Scientist: How does a small helical binder hold on to a surface that mixes charged side chains with threonine, glycine and a few nonpolar groups? That is the problem at this site on a Streptomyces glyoxalase, and the starting design is a 69-residue minibinder.

Target sequence: MTILKTYARLWTEDLDRALPLLEQLTGAQVDLRLTFHAVELAALGDFLVIAGPADERAKYAHASATVVVDDLDDLRTTLTAAGATVTTPTTAGPTGRFLYARHLDGAEIEYVEWTPELRRRLLGR

Starting binder sequence: NNNPKGAPTYKDLEALIKFTRKAIRELREEIRELEASGGDPEVIEALREQIRDAQEFIRSFLRQRRALQ

In silico complex, binder last:
């Protein structure tokens, strides 16, 4: 398996307030924007911005990053062999499928496998 | 100006619908296997909750796709 993209997560009350500085800093435009339950998500450069009311965005504050991989099953096998704990099992999500895992050192990461169509549009591969 | 930049395209939504329907079929098969073998009712209920969540995603994707036509 290969890591295709790593996003640093940011949390905000207001997506439109947060985006202008990030657009300036990265020189990029938002290339994925969607609603997931009561939060809005926007991908921009290497940032994933999670926006919504404090109690809703807090549900996602436990994970420091979102990492897109080409093979989530192989990723899970590698993580568990290394002693990581799967804290959310493989589940269908808004862009394909995802899981959460906590590494031995305590870092928790969302791992995502995009649908092939979305992967090709966002990454060209 | 950039709003609604980055929204899923019609093709994105078609692929997501197809993928999510397949995920539901696999979850249903897993439930059938557990029921046939006397599997843990709590595990079965967790899988049913995953199906309900996936069905909500499909409804949202279908609604978004309709809005693009």

Colleague: The structures and the effects of substitutions all come from computation, with nothing measured. Each variant is compared with the parent, the best design up to that point.

Scientist: What happens with G6M? In the binder's opening loop, G6 makes a backbone-to-backbone hydrogen bond with target R33.

Colleague: It comes out far behind in the prediction, and the binder can no longer be placed reliably. Methionine keeps the same backbone groups, so the likely trouble is that its side chain lacks room or restricts a shape that glycine allows.

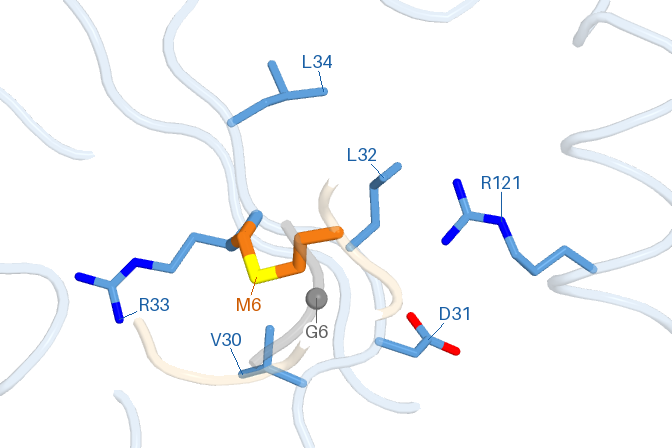
G6M beside target residues V30 to L34 and R121, with the old side chain gray, the new one orange and the target's residues blue. Each close-up shows one of several predicted models, with close polar atoms joined by dashes; only those that persist from model to model count as bonds in the text.

Scientist: And D12Q, in the first helix? D12 forms a salt bridge with target R121, touches L118 and sits near the like-charged E117.

Colleague: The prediction puts it far behind, with no dependable binding mode. An amide avoids repulsion from the target's E117 but gives up the charge pairing with R121, which seems to matter more.

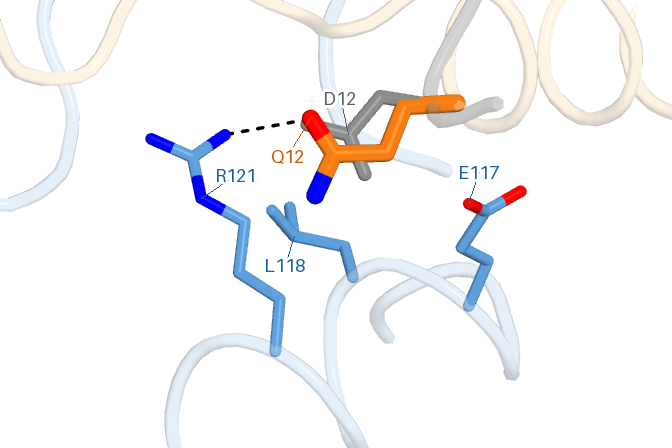
D12Q with target E117, L118 and R121.

Scientist: In the second helix, Q50 only grazes target P89, T90 and T91. What does Q50I do?

Colleague: That variant falls far behind. Isoleucine grazes the same residues, and binder L16 gains a contact with target P94. The contacts don't explain so large a loss.

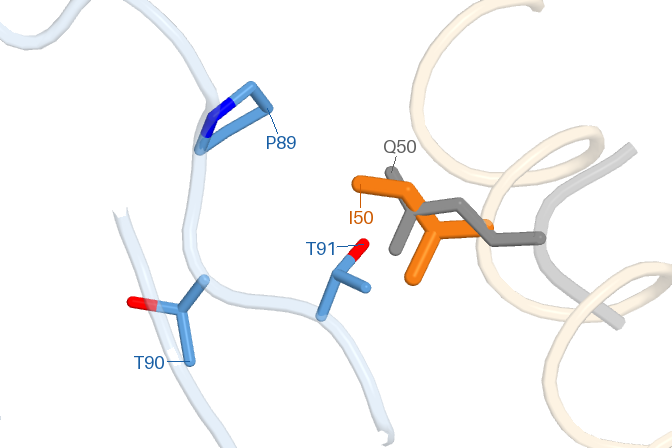
Q50I near target P89, T90 and T91.

Scientist: A15, in the first helix, rests against target E117. How does A15I fare?

Colleague: It ends up far behind the parent, and its placement becomes uncertain. A bulky, branched side chain probably crowds the spot where the helix approaches the target's glutamate.

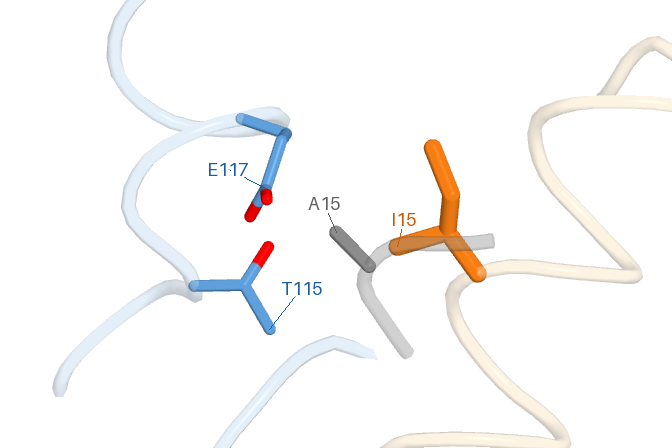
A15I beside target T115 and E117.

Scientist: What about G6E, at the glycine whose backbone bonds to target R33?

Colleague: This comes out far behind, without a trustworthy model of the complex. An acid near an arginine might look attractive, but a charged and a nonpolar replacement both do badly. That suggests the position needs glycine's small size or backbone freedom.

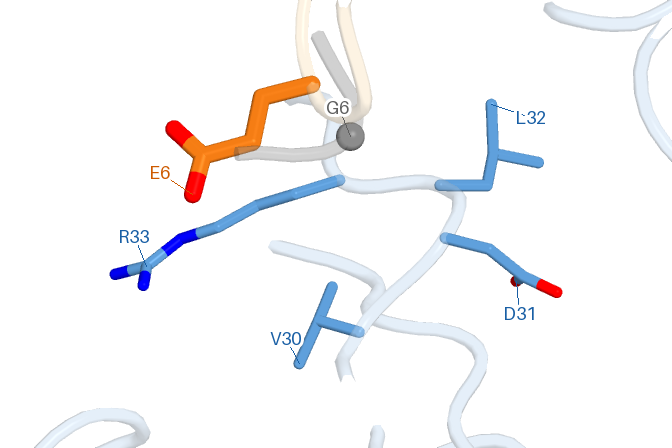
G6E alongside target V30, D31, L32 and R33.

Scientist: Next door, A7 brushes target R33 and R121. Does A7T change anything?

Colleague: It comes out about level, so the parent stays. Threonine makes the same faint contacts, and its extra hydroxyl and methyl apparently find little to do.

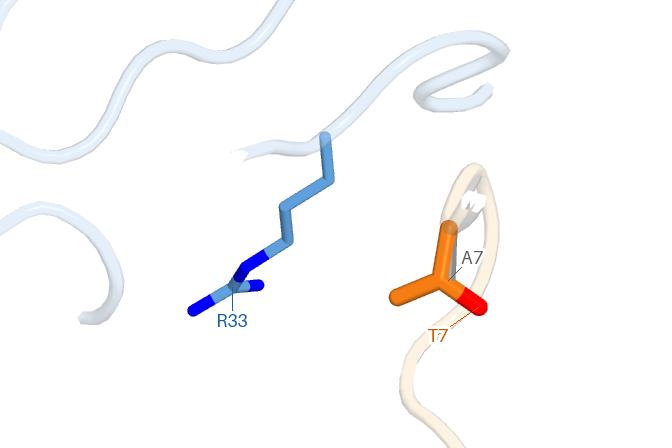
A7T near target R33.

Scientist: K11, in the first helix, lies against target E117. What of K11R?

Colleague: The prediction has the two roughly even, and lysine stays. Arginine keeps the E117 contact but comes near the target's like-charged R120, while binder F57 loses touch with target A92. Either long, positive side chain seems adequate here.

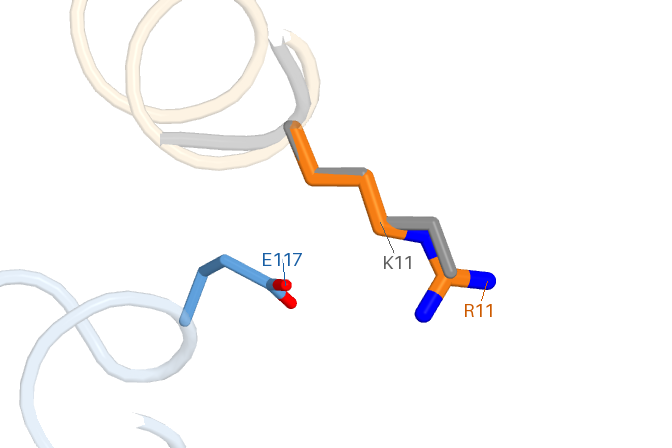
K11R beside target E117.

Scientist: And N2R, near the binder's amino terminus, where N2 has no lasting contact with the target?

Colleague: Neither ahead nor behind to any real degree, so it isn't kept. Arginine finds no steady partner either, presumably because this end lies outside the interface.

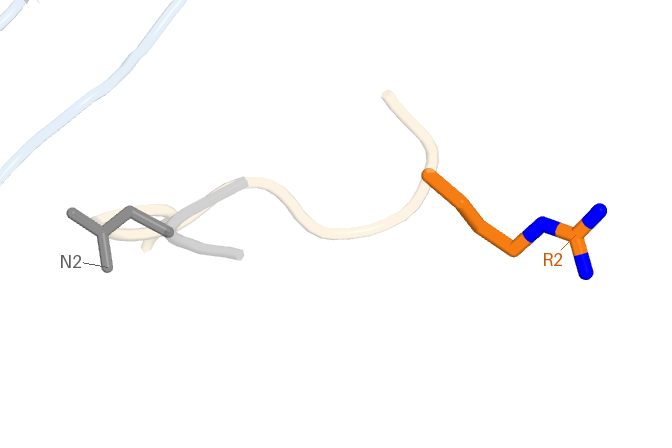
N2R, with the old binder overlaid on the new pose and no target residue close enough to draw.

Scientist: L16, in the first helix, nestles against target T95 and T115. How does L16M do?

Colleague: It comes out behind. Methionine contacts target P94 instead. Binder Q50 gains target T91, and binder D53 and F57 gain H37. Meanwhile binder T9 loses target R121, and binder K11 and D12 draw away from E117. The binder seems to shift, perhaps because a longer, flexible chain seats the helix less well than branched leucine.

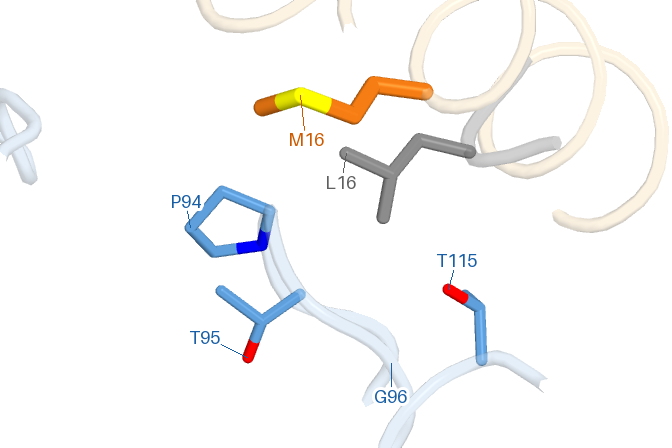
L16M among target P94, T95, G96 and T115.

Scientist: Then A15S, at the alanine touching target E117?

Colleague: The prediction places it behind the parent. Serine still touches E117, so the contacts give no clear reason. Alanine favors a helix more than either serine or isoleucine does, which may contribute to both results.

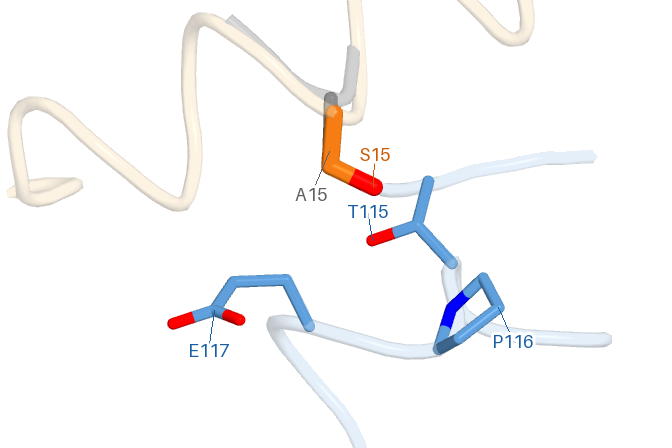
A15S with target T115, P116 and E117.

Scientist: What does D12E do? That is again the aspartate paired with target R121, touching L118 and close to the charge of E117.

Colleague: It comes out ahead in the prediction and becomes the parent. E12 keeps the salt bridge and lies against the target's E117, L118 and R121, without the close approach of like charges. Binder L16 gains target L118 and binder D53 gains H37, although binder T9 loses R121 and binder F57 loses A92. The extra methylene probably lets the carboxylate reach the arginine while clearing the neighboring acid.

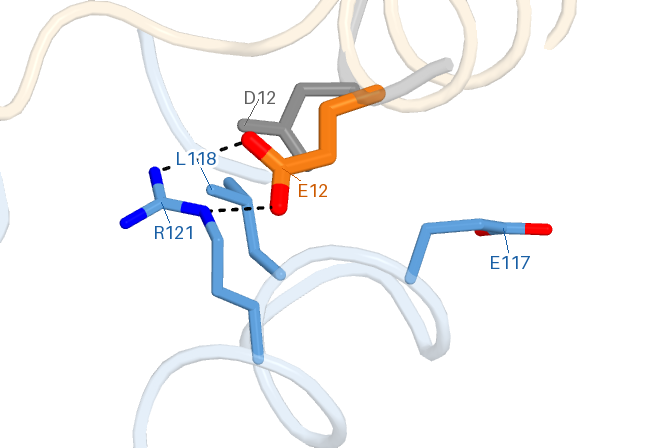
D12E with target E117, L118 and R121.

Scientist: With E12 in place, what about A7Y, at the alanine skimming target R33 and R121?

Colleague: It finishes about level and is not carried forward. Tyrosine lies against target R33 and hydrogen-bonds to E40, while binder F19 loses a contact it has with target A92 in this parent. The gains and the loss may cancel, so new contacts alone don't ensure stronger predicted binding.

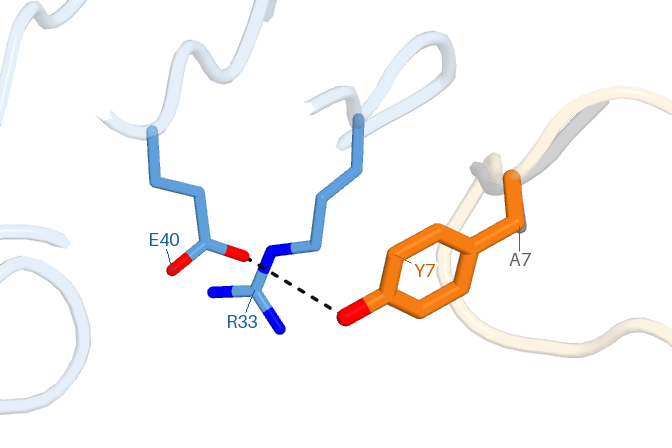
A7Y with target R33 and E40.

Scientist: L16 now touches target T95, T115 and L118. What is the result of L16Y?

Colleague: The variant lands far behind, with no reliable docking arrangement. A rigid ring with a hydroxyl is probably too large for the space. Taken with methionine, this suggests that leucine's particular shape matters.

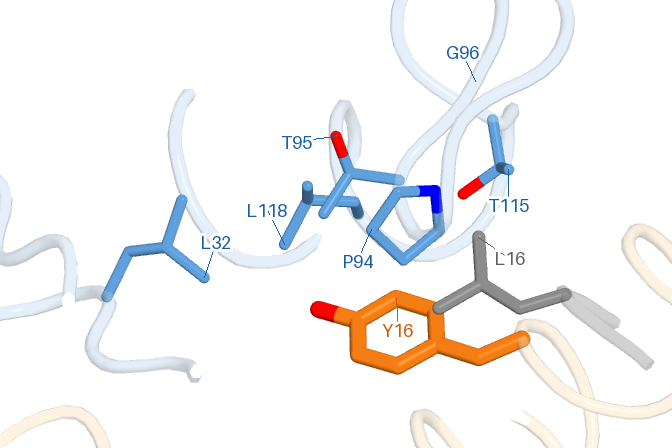
L16Y among target L32, P94, T95, G96, T115 and L118.

Scientist: How about E12N? The glutamate lies along target E117 and L118 and makes the salt bridge to R121.

Colleague: Far behind is where the prediction puts it, and the binder's position is unresolved. Asparagine is shorter and neutral. Glutamine has the length and also does badly, on the earlier parent, so the missing charge is the likely common cause.

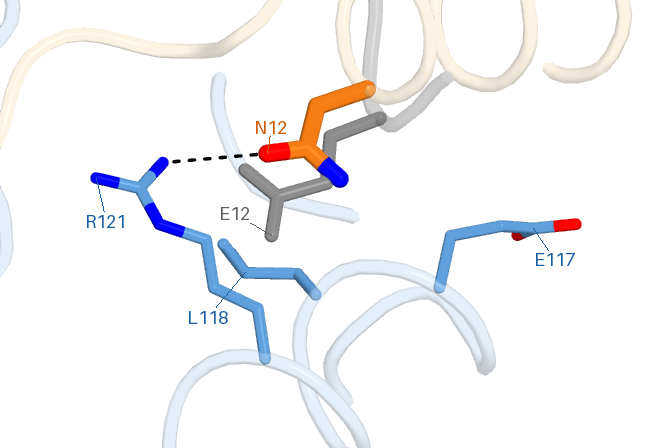
E12N beside target E117, L118 and R121.

Scientist: And E12A, replacing that same partner of target R121?

Colleague: It too comes out far behind, with no convincing placement. Alanine suits a helix but can neither pair with the target's arginine nor cover much of L118. Of the residues tried here, only the acids support a well-defined modelled complex.

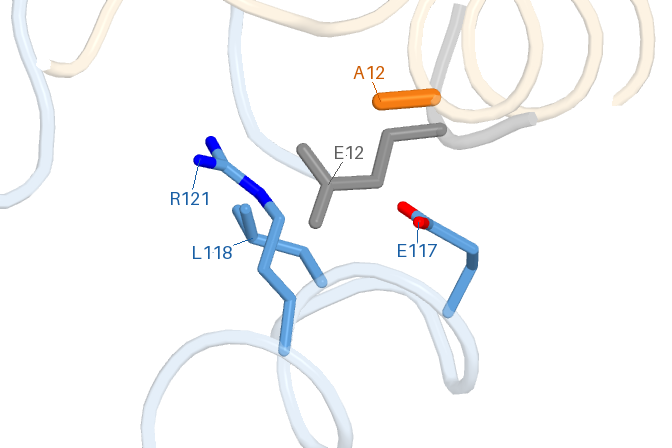
E12A beside target E117, L118 and R121.

Scientist: F19, in the first helix, lies across target A92, G96, R97 and T115. What does F19Y do?

Colleague: It falls behind the parent. Of those target contacts, tyrosine retains only T115. The added hydroxyl probably finds neither room nor a partner, and displaces the ring from the surface it covered.

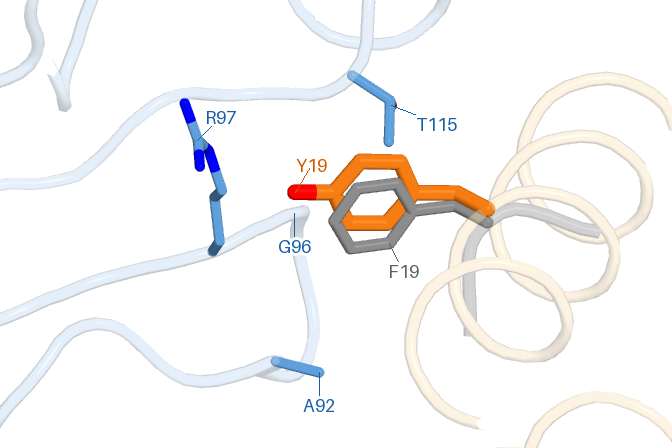
F19Y with target A92, G96, R97 and T115.

Scientist: In this parent, the loop residue K5 only lightly meets target Q29, V30 and R33. What about K5P?

Colleague: The two come out about even, and lysine stays. Proline brushes target V30 and R33. Although K5 hydrogen-bonds to target Q29 in the starting design, its side chain appears dispensable here.

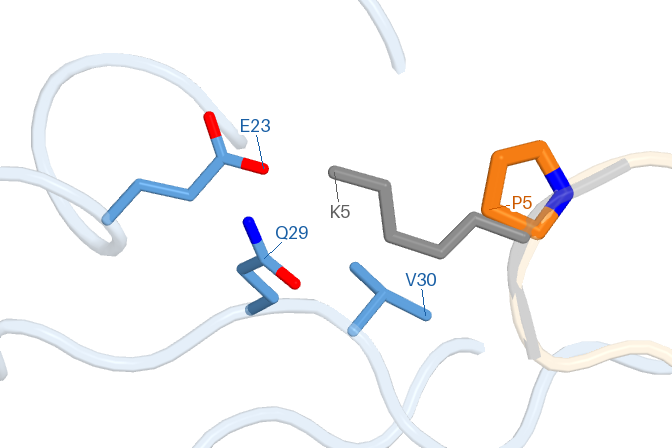
K5P near target E23, Q29 and V30.

Scientist: And T20H? T20 is in the first helix and has no consistent contact with the target.

Colleague: The prediction puts it ahead, making it the new parent. Histidine settles against target A92 and G93 and hydrogen-bonds to the G93 backbone. Binder L16 loses target T115, and binder D53 loses H37. Glycine leaves its backbone accessible, and histidine probably has the reach and polar ring to use it where threonine falls short.

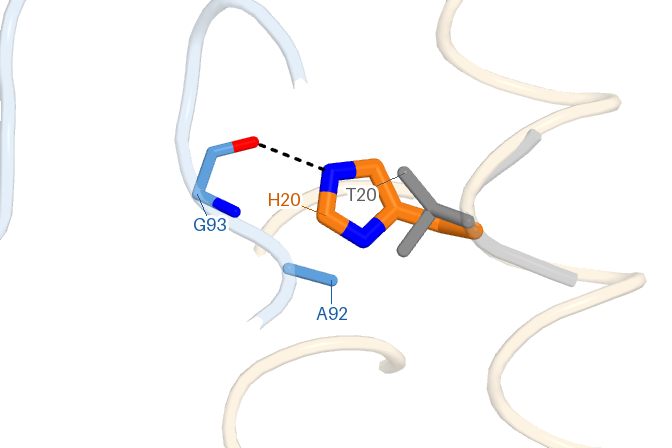
T20H with target A92 and G93.

Scientist: Which design is best overall?

Colleague: The one carrying D12E and T20H. It comes out ahead of the starting design, and its interface is predicted with confidence.

Final binder sequence: NNNPKGAPTYKELEALIKFHRKAIRELREEIRELEASGGDPEVIEALREQIRDAQEFIRSFLRQRRALQ

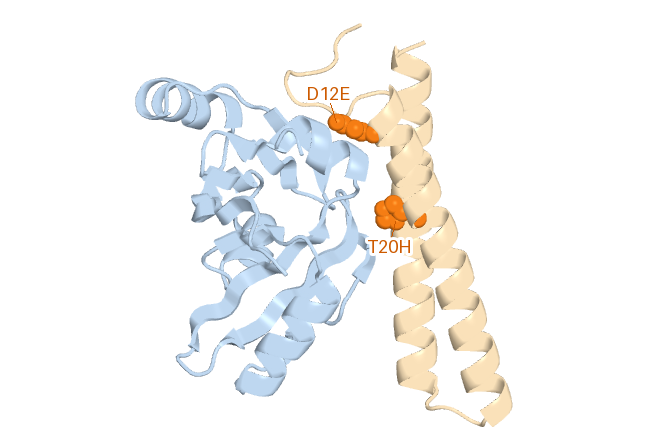
The whole final complex, with the target pale blue, the binder pale orange and the side chains that differ from the start as orange spheres.

Scientist: So what does this target want from a binder?

Colleague: The predictions favor a first helix that combines a charge pair with closely fitted side chains. Binder position 12 needs an acid facing target R121, preferably glutamate. Alanine suits position 15 against target E117, leucine suits 16 against T95 and L118, and phenylalanine suits 19 over A92, G96, R97 and T115. At 20, histidine adds a hydrogen bond to the target's G93 backbone.

In the loop, the predictions favor glycine at binder position 6, bonded to the backbone of target R33. In the second helix, binder F57 covers target F36, G93 and P94, and binder F61 also meets P94, though neither is varied. Binder positions 2, 5, 7 and 11 tolerate the substitutions tried without gaining from them.

The changes to avoid in the binder, going by the predictions, are a neutral residue at 12, a side chain at 6, extra bulk or a hydroxyl at 15 or 19, methionine or tyrosine at 16, and isoleucine at 50.